Mutating a minibinder against a Zn-ribbon domain-containing OB-fold protein

A tyrosine on a strand of the target, a Zn-ribbon domain-containing OB-fold protein, was the landmark of this site: a loop and two strands of the starting minibinder converged on it. Nothing here was measured in a lab, and all structures and binding effects are computational predictions.

Target sequence: MKQESLTTLQEHWDITYNHALGETGSHFYNALRDEGKILGRRCPACERVLLPPRPFCDRDFVDTTDWVEVGTEGRVEAFTVVFQSFRGLPEAPYCIAYVLLDGADTAVLNYVRGIDWTPGNVPQNIGVGTRVKVAFAEEREGRMTDFWFEKA

Starting binder: GYKPVPDSPPQVLFEDPEGKYELVVELYRDEDDPDGSYYFLLSNYEYVDGERTLIDSDYWPAFYSS

This is the structural model for those sequences.
């Protein structure tokens, strides 16, 4: 991976991410905080429900329209277990997973909690396709970590 | 090289309560691997005087459906 390409991509995503999630992001996080709901946004052309929601469909080059409440169960599409943490971040080990929630057509990323991630236990506890459920924090603050995944 | 997985924008997964640190996670695919290897890129940032500075980043192998 070329350094110049990676740096340029990061800057583009950071700028696009912030601008693209203005009103769309606020709506998503407010619904999560205030109602305990996870909302995707539908592309009117390909009918995909995009999660996290985006104001623009990059496949069809049209604005997204409908807000769609997605399910609170889904399946793991990708995961890793992190055994090395950084200063100021959660203590390792922890698991993060890309989860395709029922009713969504793109996967959303969050922690998987409630499971022993010590080495040797990972293959018995999680794999691609594992069913998971959403757990919501009792006090939500409008952050992505207002929810996480648990084995269903 | 590594290419971002479509429809998987970067996500801020952790922010410390004082707003000094954040963890950003991205999903990449290795275009040169016919087996479709995937990696999470974990980037830890620190805010110093209102500016975000990359402290460290590491690729972690992703377990993905073959």
């Amino acid at each position: 991976m070329k350094q110049e390409s990676l740096t340029t991509l990061q800057e583009h995503w950071d700028i696009t991410y912030n601008h693209a999630l203005g009103e769309t992001g606020s709506h998503f996080y407010n619904a999560l905080r205030d109602e305990g709901k996870i909302l995707g946004r539908r592309c009117p052309a390909c009918e995909r429900v995009l999660l996290p929601p985006r104001p623009f469909c990059d496949r069809d080059f049209v604005d997204t329209t409908d807000w769609v409440e997605v399910g609170t169960e889904g399946r793991v599409e990708a995961f890793t277990v992190v055994f090395q943490s950084f200063r100021g971040l959660p203590e390792a080990p922890y698991c993060i997973a890309y989860v395709l929630l029922d009713g969504a057509d793109t996967a959303v990323l969050n922690y998987v909690r409630g499971i022993d991630w010590t080495p040797g236990n990972v293959p018995q506890n999680i794999g691609v396709g594992t069913r998971v459920k959403v757990a919501f924090a009792e006090e939500r603050e409008g952050r992505m970590t207002d929810f996480w995944f648990e084995k269903a | 090289g590594y290419k971002p997985v479509p429809d998987s924008p970067p996500q801020v997964l952790f922010e410390d309560p004082e707003g000094k640190y954040e963890l950003v996670v991205e999903l990449y695919r290795d275009e040169d691997d016919p087996d479709g290897s995937y990696y999470f890129l974990l980037s830890n940032y620190e805010y110093v005087d209102g500016e975000r500075t990359l402290i460290d980043s590491d690729y972690w192998p992703a377990f993905y459906s073959s």

That tyrosine, Tyr98, shared a largely hydrophobic surface with target Phe79, Ile96 and Leu109, flanked by loops carrying Phe86, Leu89 and several arginines. Each candidate was made by mutating the best binder so far, the working design, and was compared with it.

1. Against the target, the variant with Pro9 to Leu and Phe40 to Leu was predicted to perform on par with the working design. Binder Leu9 rested on target Arg54 as the proline had. On the fourth strand, Leu40 kept target Thr80, Ile96 and Tyr98 but let go of Ala78, Phe79 and Leu109, so a smaller hydrophobe seemed adequate. Neither mutation was kept.

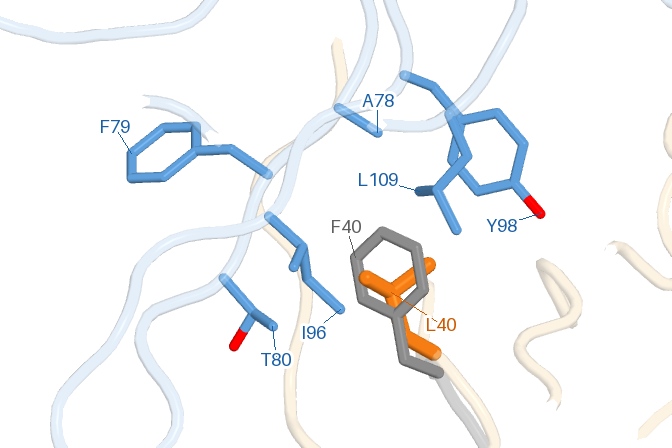
Phe40 to Leu, with the old side chain gray, the new one orange, and target residues including Thr80, Ile96 and Tyr98 blue. Throughout, dashed lines are the polar contacts of just the one model drawn; the discussion ignores those that don't recur across predictions.

2. Leu13 to Asp was predicted to reduce affinity. The leucine, on the binder's second strand, had nestled against target Ile96, Asn110 and Tyr111, whereas the aspartate only grazed Met144 and Thr145. Binder Phe14 also came away from target Leu89 and Pro90. Burying a carboxylate there was probably too costly, and the leucine stayed.

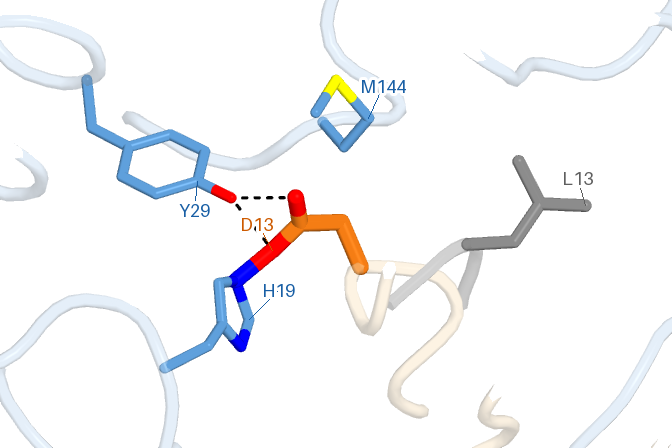
Leu13 to Asp, with the old binder overlaid on the new pose and target His19, Tyr29 and Met144 shown.

3. In this binder, Glu15 to Arg greatly boosted predicted binding. The second-strand glutamate had only brushed target Arg143. Afterwards, binder Arg15 and Pro17 both made backbone hydrogen bonds to it, and binder Leu23 met target Phe86. Charge pairing cannot explain an arginine doing better beside another arginine, so the backbone may have settled more favorably. This became the working design.

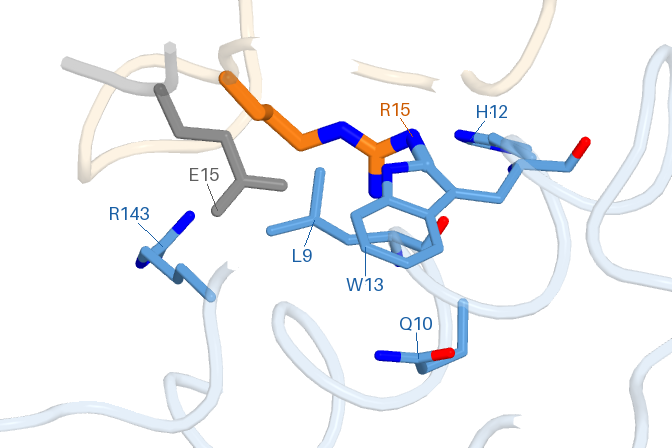
Glu15 to Arg, with target Gln10, Trp13 and Arg143.

4. When Pro9 to Tyr and Gly19 to Trp went into the binder, computed affinity held. Both positions lay in loops. Tyr9 added target Pro52 to the existing Arg54 contact, while Trp19, like the glycine, found no lasting partner. Binder Pro17 lost its bond to target Arg143, suggesting that this bond was not essential. The pair was not retained.

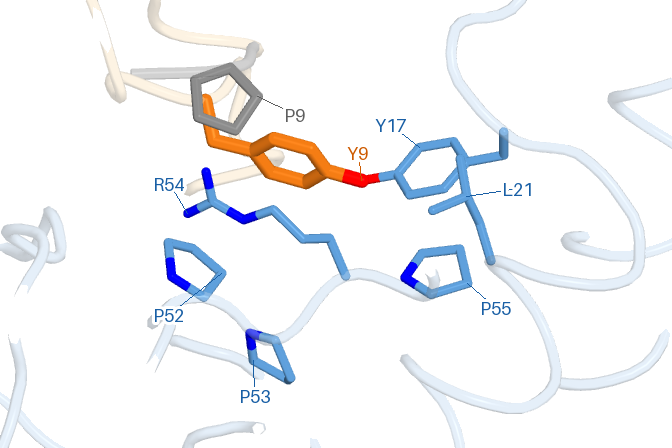
Pro9 to Tyr, with target Tyr17, Pro52 and Arg54.

5. Binding after Gln11 to Pro was, as modelled, sharply reduced. The proline still touched target Leu109 and Met144, but the glutamine's hydrogen bond to the Leu109 backbone disappeared. The binder shifted, and its Asp7 lost the salt bridge to target Arg48. Both the missing amide and proline's poor fit in a strand could have contributed. Gln11 stayed.

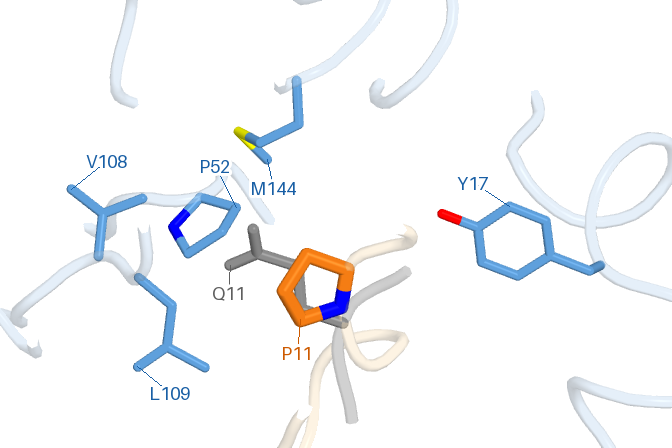
Gln11 to Pro, with target Pro52, Leu109 and Met144.

6. The candidate carrying Phe40 to Tyr and Asn44 to Leu performed far worse than the working design in the prediction. Tyr40 hydrogen-bonded to the backbone of target Ala78 but left Tyr98. Further along the fourth strand, Leu44 kept target Phe86 but could not reproduce the asparagine's bond to the Arg87 backbone. Either mutation might have been responsible, and both were dropped.

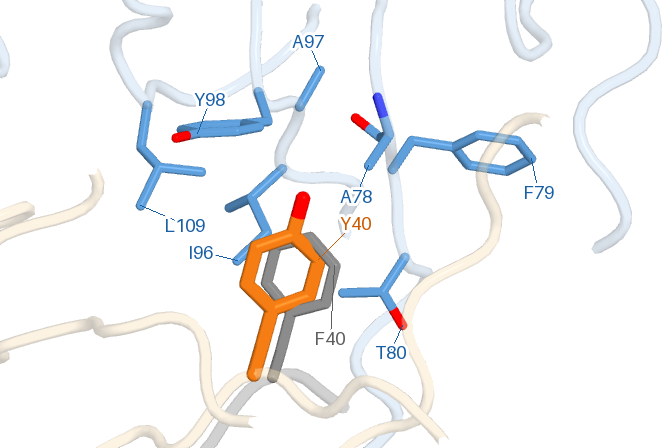
Phe40 to Tyr, with target Ala78, Phe79, Ile96 and Tyr98.

7. Ser8 to Thr together with Tyr64 to His was predicted to enhance affinity. Thr8 leaned on target Tyr98, as the serine had. His64 settled against target Ala78, where the tyrosine had only skimmed Glu77, Ala78 and Val128. The smaller ring may have fitted better, but neither loop mutation was tested alone. Both joined Arg15 in the working design.

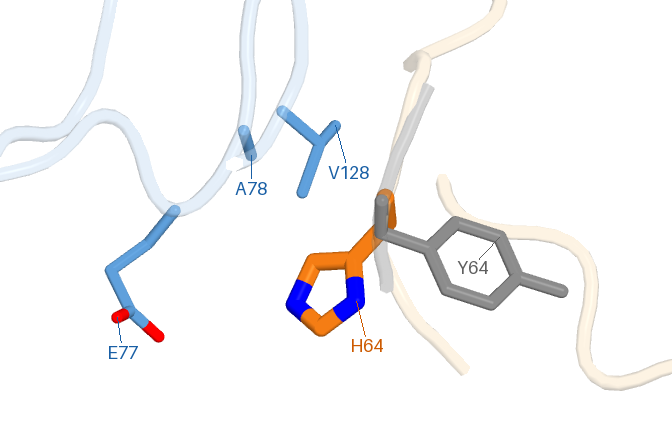
Tyr64 to His, with target Glu77, Ala78 and Val128.

8. In this binder, Leu13 to Tyr plus Tyr28 to Ser greatly reduced modelled binding. Leu13 had been lying against target Leu109, Asn110 and Tyr111, while its replacement hardly reached Met144. On the third strand, Ser28 gave up a contact with target Leu9. The ring at position 13 may have been too bulky, although the two losses could not be separated. Both mutations were discarded.

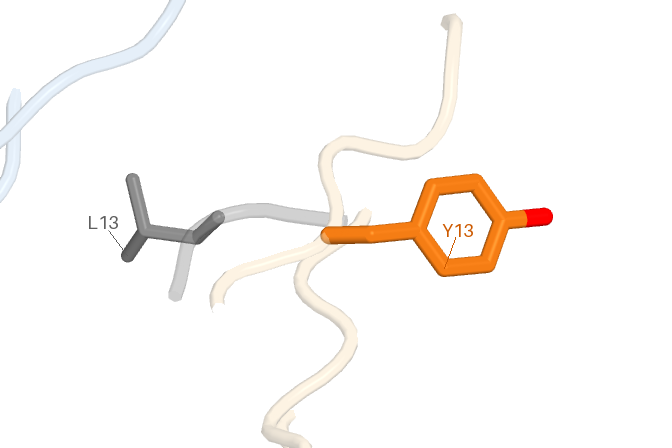
Leu13 to Tyr, with the old binder overlaid on the new pose and no target residue near enough to draw.

9. With Leu42 to Tyr and Asn44 to Lys in the binder, predicted affinity fell steeply. Leu42 had sat against target Val82 and Phe86, but the tyrosine made no stable contact. Lys44 stayed on Phe86 without the bond to the target Arg87 backbone. That echoed candidate 6, though a poor fit at position 42 was equally plausible. Neither was kept.

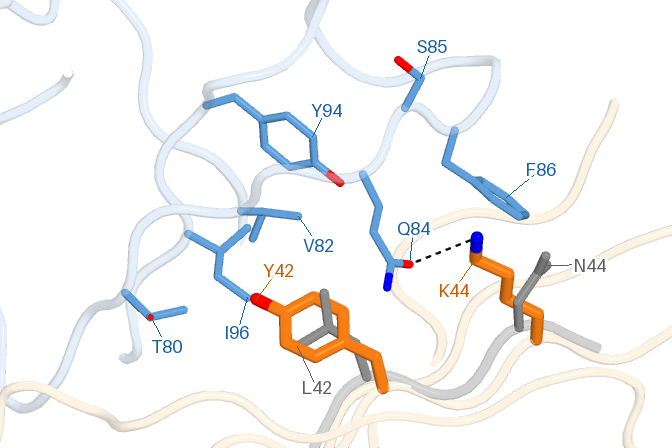
Leu42 to Tyr and Asn44 to Lys, with target Val82, Gln84 and Phe86.

10. Computed binding after Phe14 to Glu and Phe63 to His was essentially unchanged. Glu14 retained target Leu89, Pro90, Tyr111 and Thr145, adding a hydrogen bond to Tyr111 that may have offset the loss of the ring. His63 preserved both the packing and the backbone pairing with target Phe79. The working design stood.

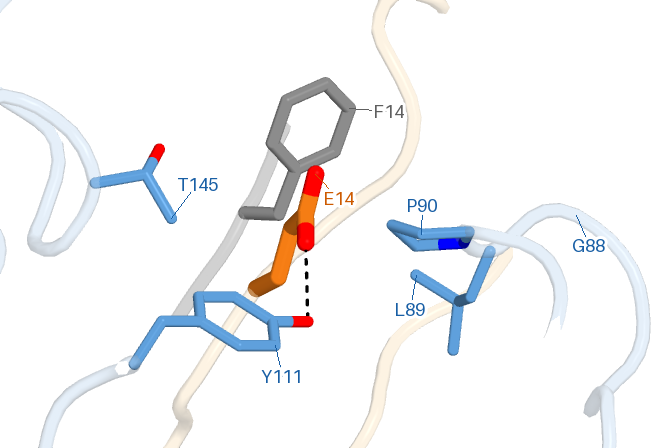
Phe14 to Glu, with target Leu89, Pro90, Tyr111 and Thr145.

11. Against the target, the Ser57 to Ala variant was predicted to match the working design. Neither side chain at this fifth-strand position engaged the target consistently, so the hydroxyl presumably had little to contribute. The serine was retained.

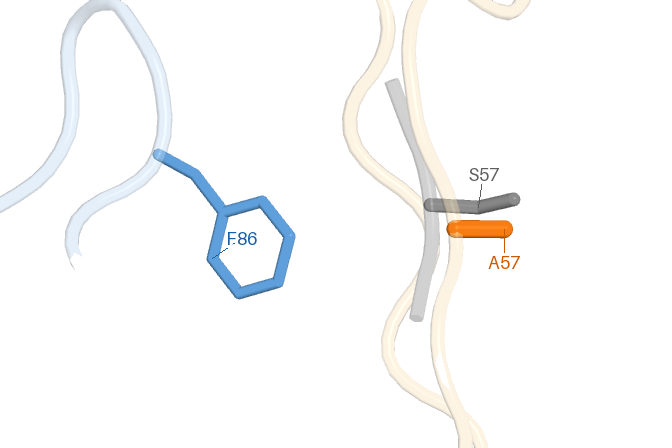
Ser57 to Ala, with target Phe86.

12. Trp60 to Ser was predicted to preserve affinity. The tryptophan, also on the fifth strand, had covered target Val82, Phe83 and Gln84. Serine instead hydrogen-bonded to target Thr80 and the Val81 backbone, while binder Asp58 picked up Gln84. New polar contacts apparently made up for the lost surface, but the mutation was not adopted.

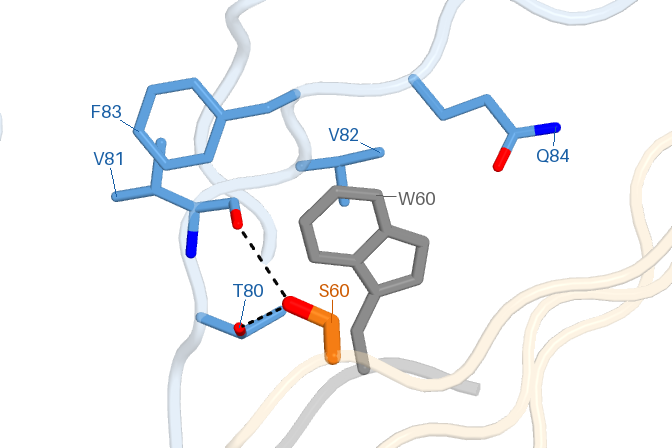
Trp60 to Ser, with target Thr80 through Gln84.

13. In this binder, Phe63 to Tyr did not appreciably alter predicted binding. Either loop residue lay against target Phe79 and shared a backbone-to-backbone hydrogen bond with it. The extra hydroxyl gained no partner on the target, and Phe63 remained.

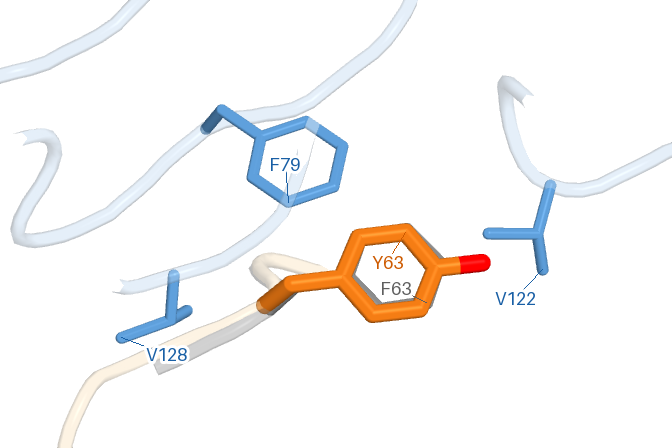
Phe63 to Tyr, with target Phe79, Val122 and Val128.

14. When Tyr2 to Arg and Phe63 to Ala were introduced, modelled affinity held. On the first strand, Arg2 lost the tyrosine's contacts with target Met1 and Leu6. Even alanine at position 63 kept the bond and packing with target Phe79, implying that the backbone mattered more there than the ring. Neither mutation was carried forward.

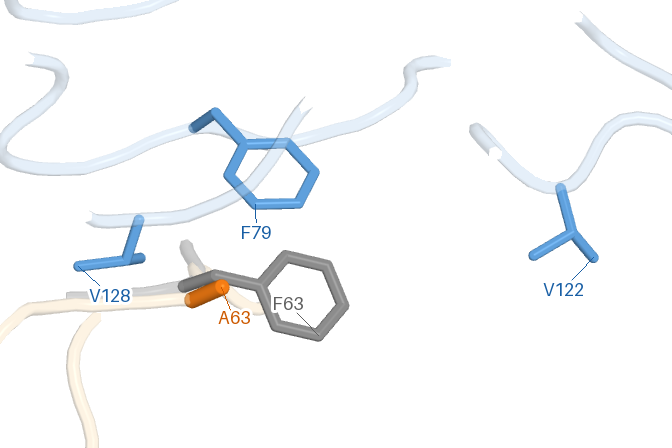
Phe63 to Ala, with target Phe79, Val122 and Val128.

15. Binding after Pro9 to Trp and Gln11 to Trp was predicted to be much weaker. Trp9 kept target Arg54 but lost Trp13. Trp11 reached target Tyr29 while giving up both the packing and the hydrogen bond with Leu109. Since position 9 had accepted other large residues, I would suspect the loss of the glutamine, though this pair could not prove it. Both were rejected.

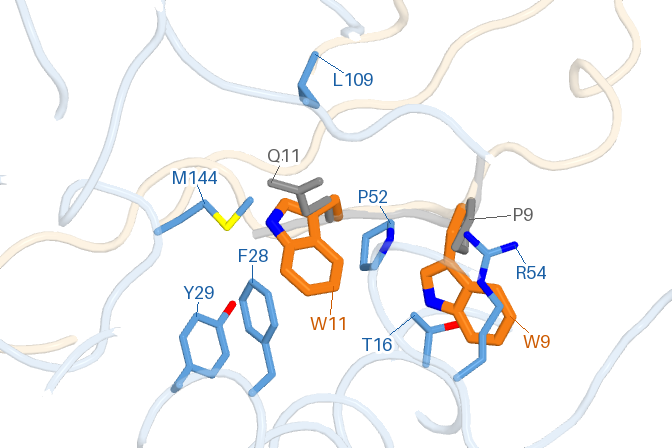
Pro9 to Trp and Gln11 to Trp, with target Tyr29, Pro52, Arg54 and Leu109.

16. The Glu26 to Arg variant performed about as well as the working design in the prediction. This third-strand glutamate had only glancing contact with target Gln10, Trp13 and Tyr98, and the arginine merely brushed Tyr98. Binder Leu27 gained a backbone bond to that tyrosine and binder Phe40 reached target Leu109, without evident benefit. Glu26 stayed.

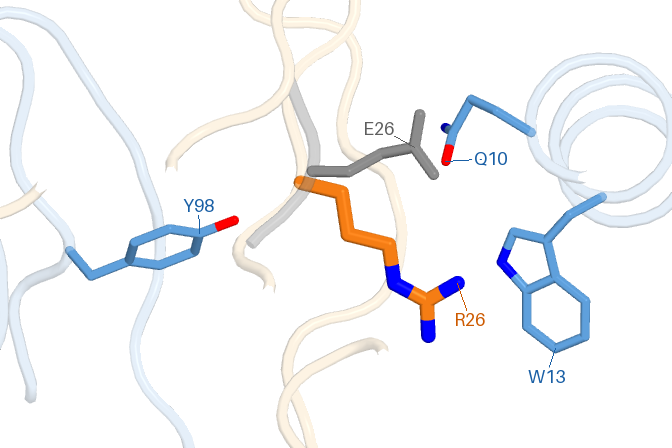
Glu26 to Arg, with target Gln10, Trp13 and Tyr98.

17. Glu26 to Asp with Ser57 to Gln was predicted to leave affinity about where it was. Asp26 scarcely met target Trp13 and Tyr98, and Gln57, like the serine, had no regular partner. The bond from binder Leu27 to target Tyr98 appeared again. Both mutated positions looked peripheral, and the working design was unchanged.

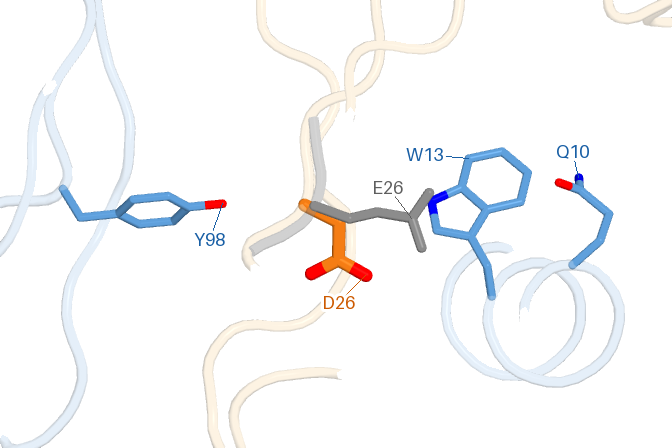
Glu26 to Asp, with target Trp13 and Tyr98.

18. In this binder, Pro10 to Phe plus Leu41 to Gln reduced computed binding. The loop proline had rested on target Trp13, which the phenylalanine only grazed, and fourth-strand Gln41 lost the leucine's contact with target Gln10. Looser packing on that target helix may have outweighed a regained backbone bond from binder Arg15 to target Arg143. Neither mutation was isolated, and neither was kept.

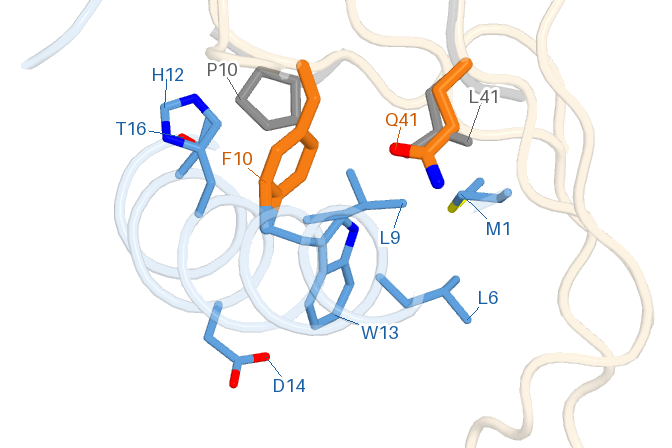
Pro10 to Phe and Leu41 to Gln, with target Leu9, Trp13 and Asp14.

19. When Leu13 to Glu and Asp58 to Glu went in, predicted affinity fell a long way. Glu13 abandoned target Leu109, Asn110 and Tyr111, and the binder shifted on the target. Position 58 remained in marginal contact with target Gln84. Given candidate 2, replacing the leucine with a charge was the likelier cause. The pair was dropped.

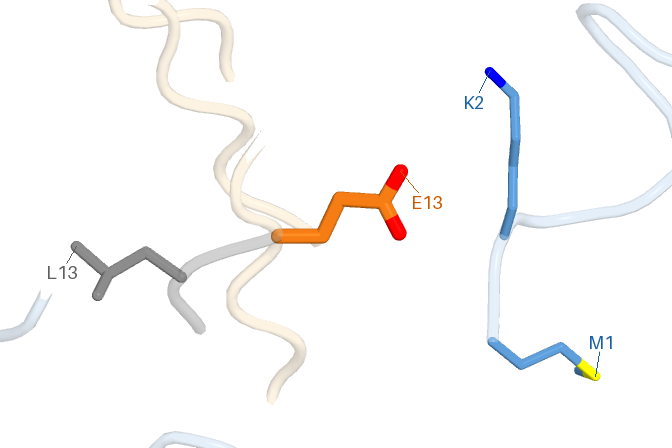
Leu13 to Glu, with the old binder overlaid on the new pose and target Met1 and Lys2 shown.

The best design overall was candidate 7, carrying Ser8 to Thr, Glu15 to Arg and Tyr64 to His. It was predicted to bind far better than the start, with a confidently modelled interface.

Final binder: GYKPVPDTPPQVLFRDPEGKYELVVELYRDEDDPDGSYYFLLSNYEYVDGERTLIDSDYWPAFHSS

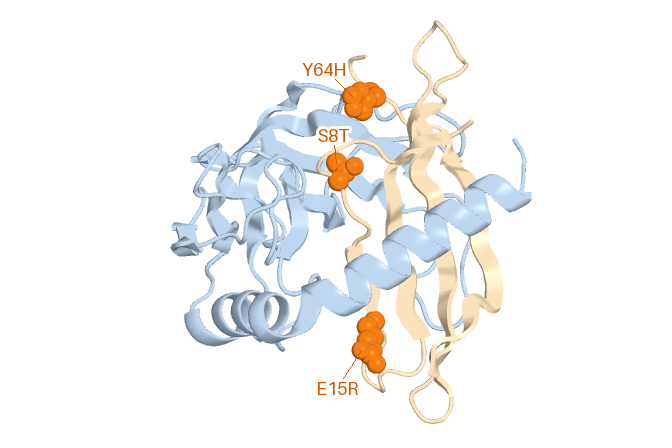
The final complex, with the target pale blue, the binder pale orange, and the side chains that differ from the start as orange spheres.

For this target, the predictions favored a hydrophobic binder sheet supported by hydrogen bonds to the target backbone. The clearest preferences in the binder were for leucine at 13, against target Leu109 to Tyr111; glutamine at 11, bonding to the Leu109 backbone; and arginine over glutamate at 15, a gain the contacts did not fully explain. Thr8 and His64 were favored as a pair. Evidence from paired mutations alone also supported keeping binder Leu42 and Asn44 by the target's Phe86 loop, binder Pro10 and Leu41 along its helix, and a nonpolar residue at 40 over target Ile96 and Tyr98.

Binder positions 26, 57 and 63 were permissive, with every variant at 63 keeping the backbone bond to target Phe79. Positions 14 and 60 accepted polar residues that made new hydrogen bonds. The predictions argued against an acid at 13 or proline at 11 and, less directly, against bulky aromatics at 11, 13 or 42 and the loss of the amide at 44.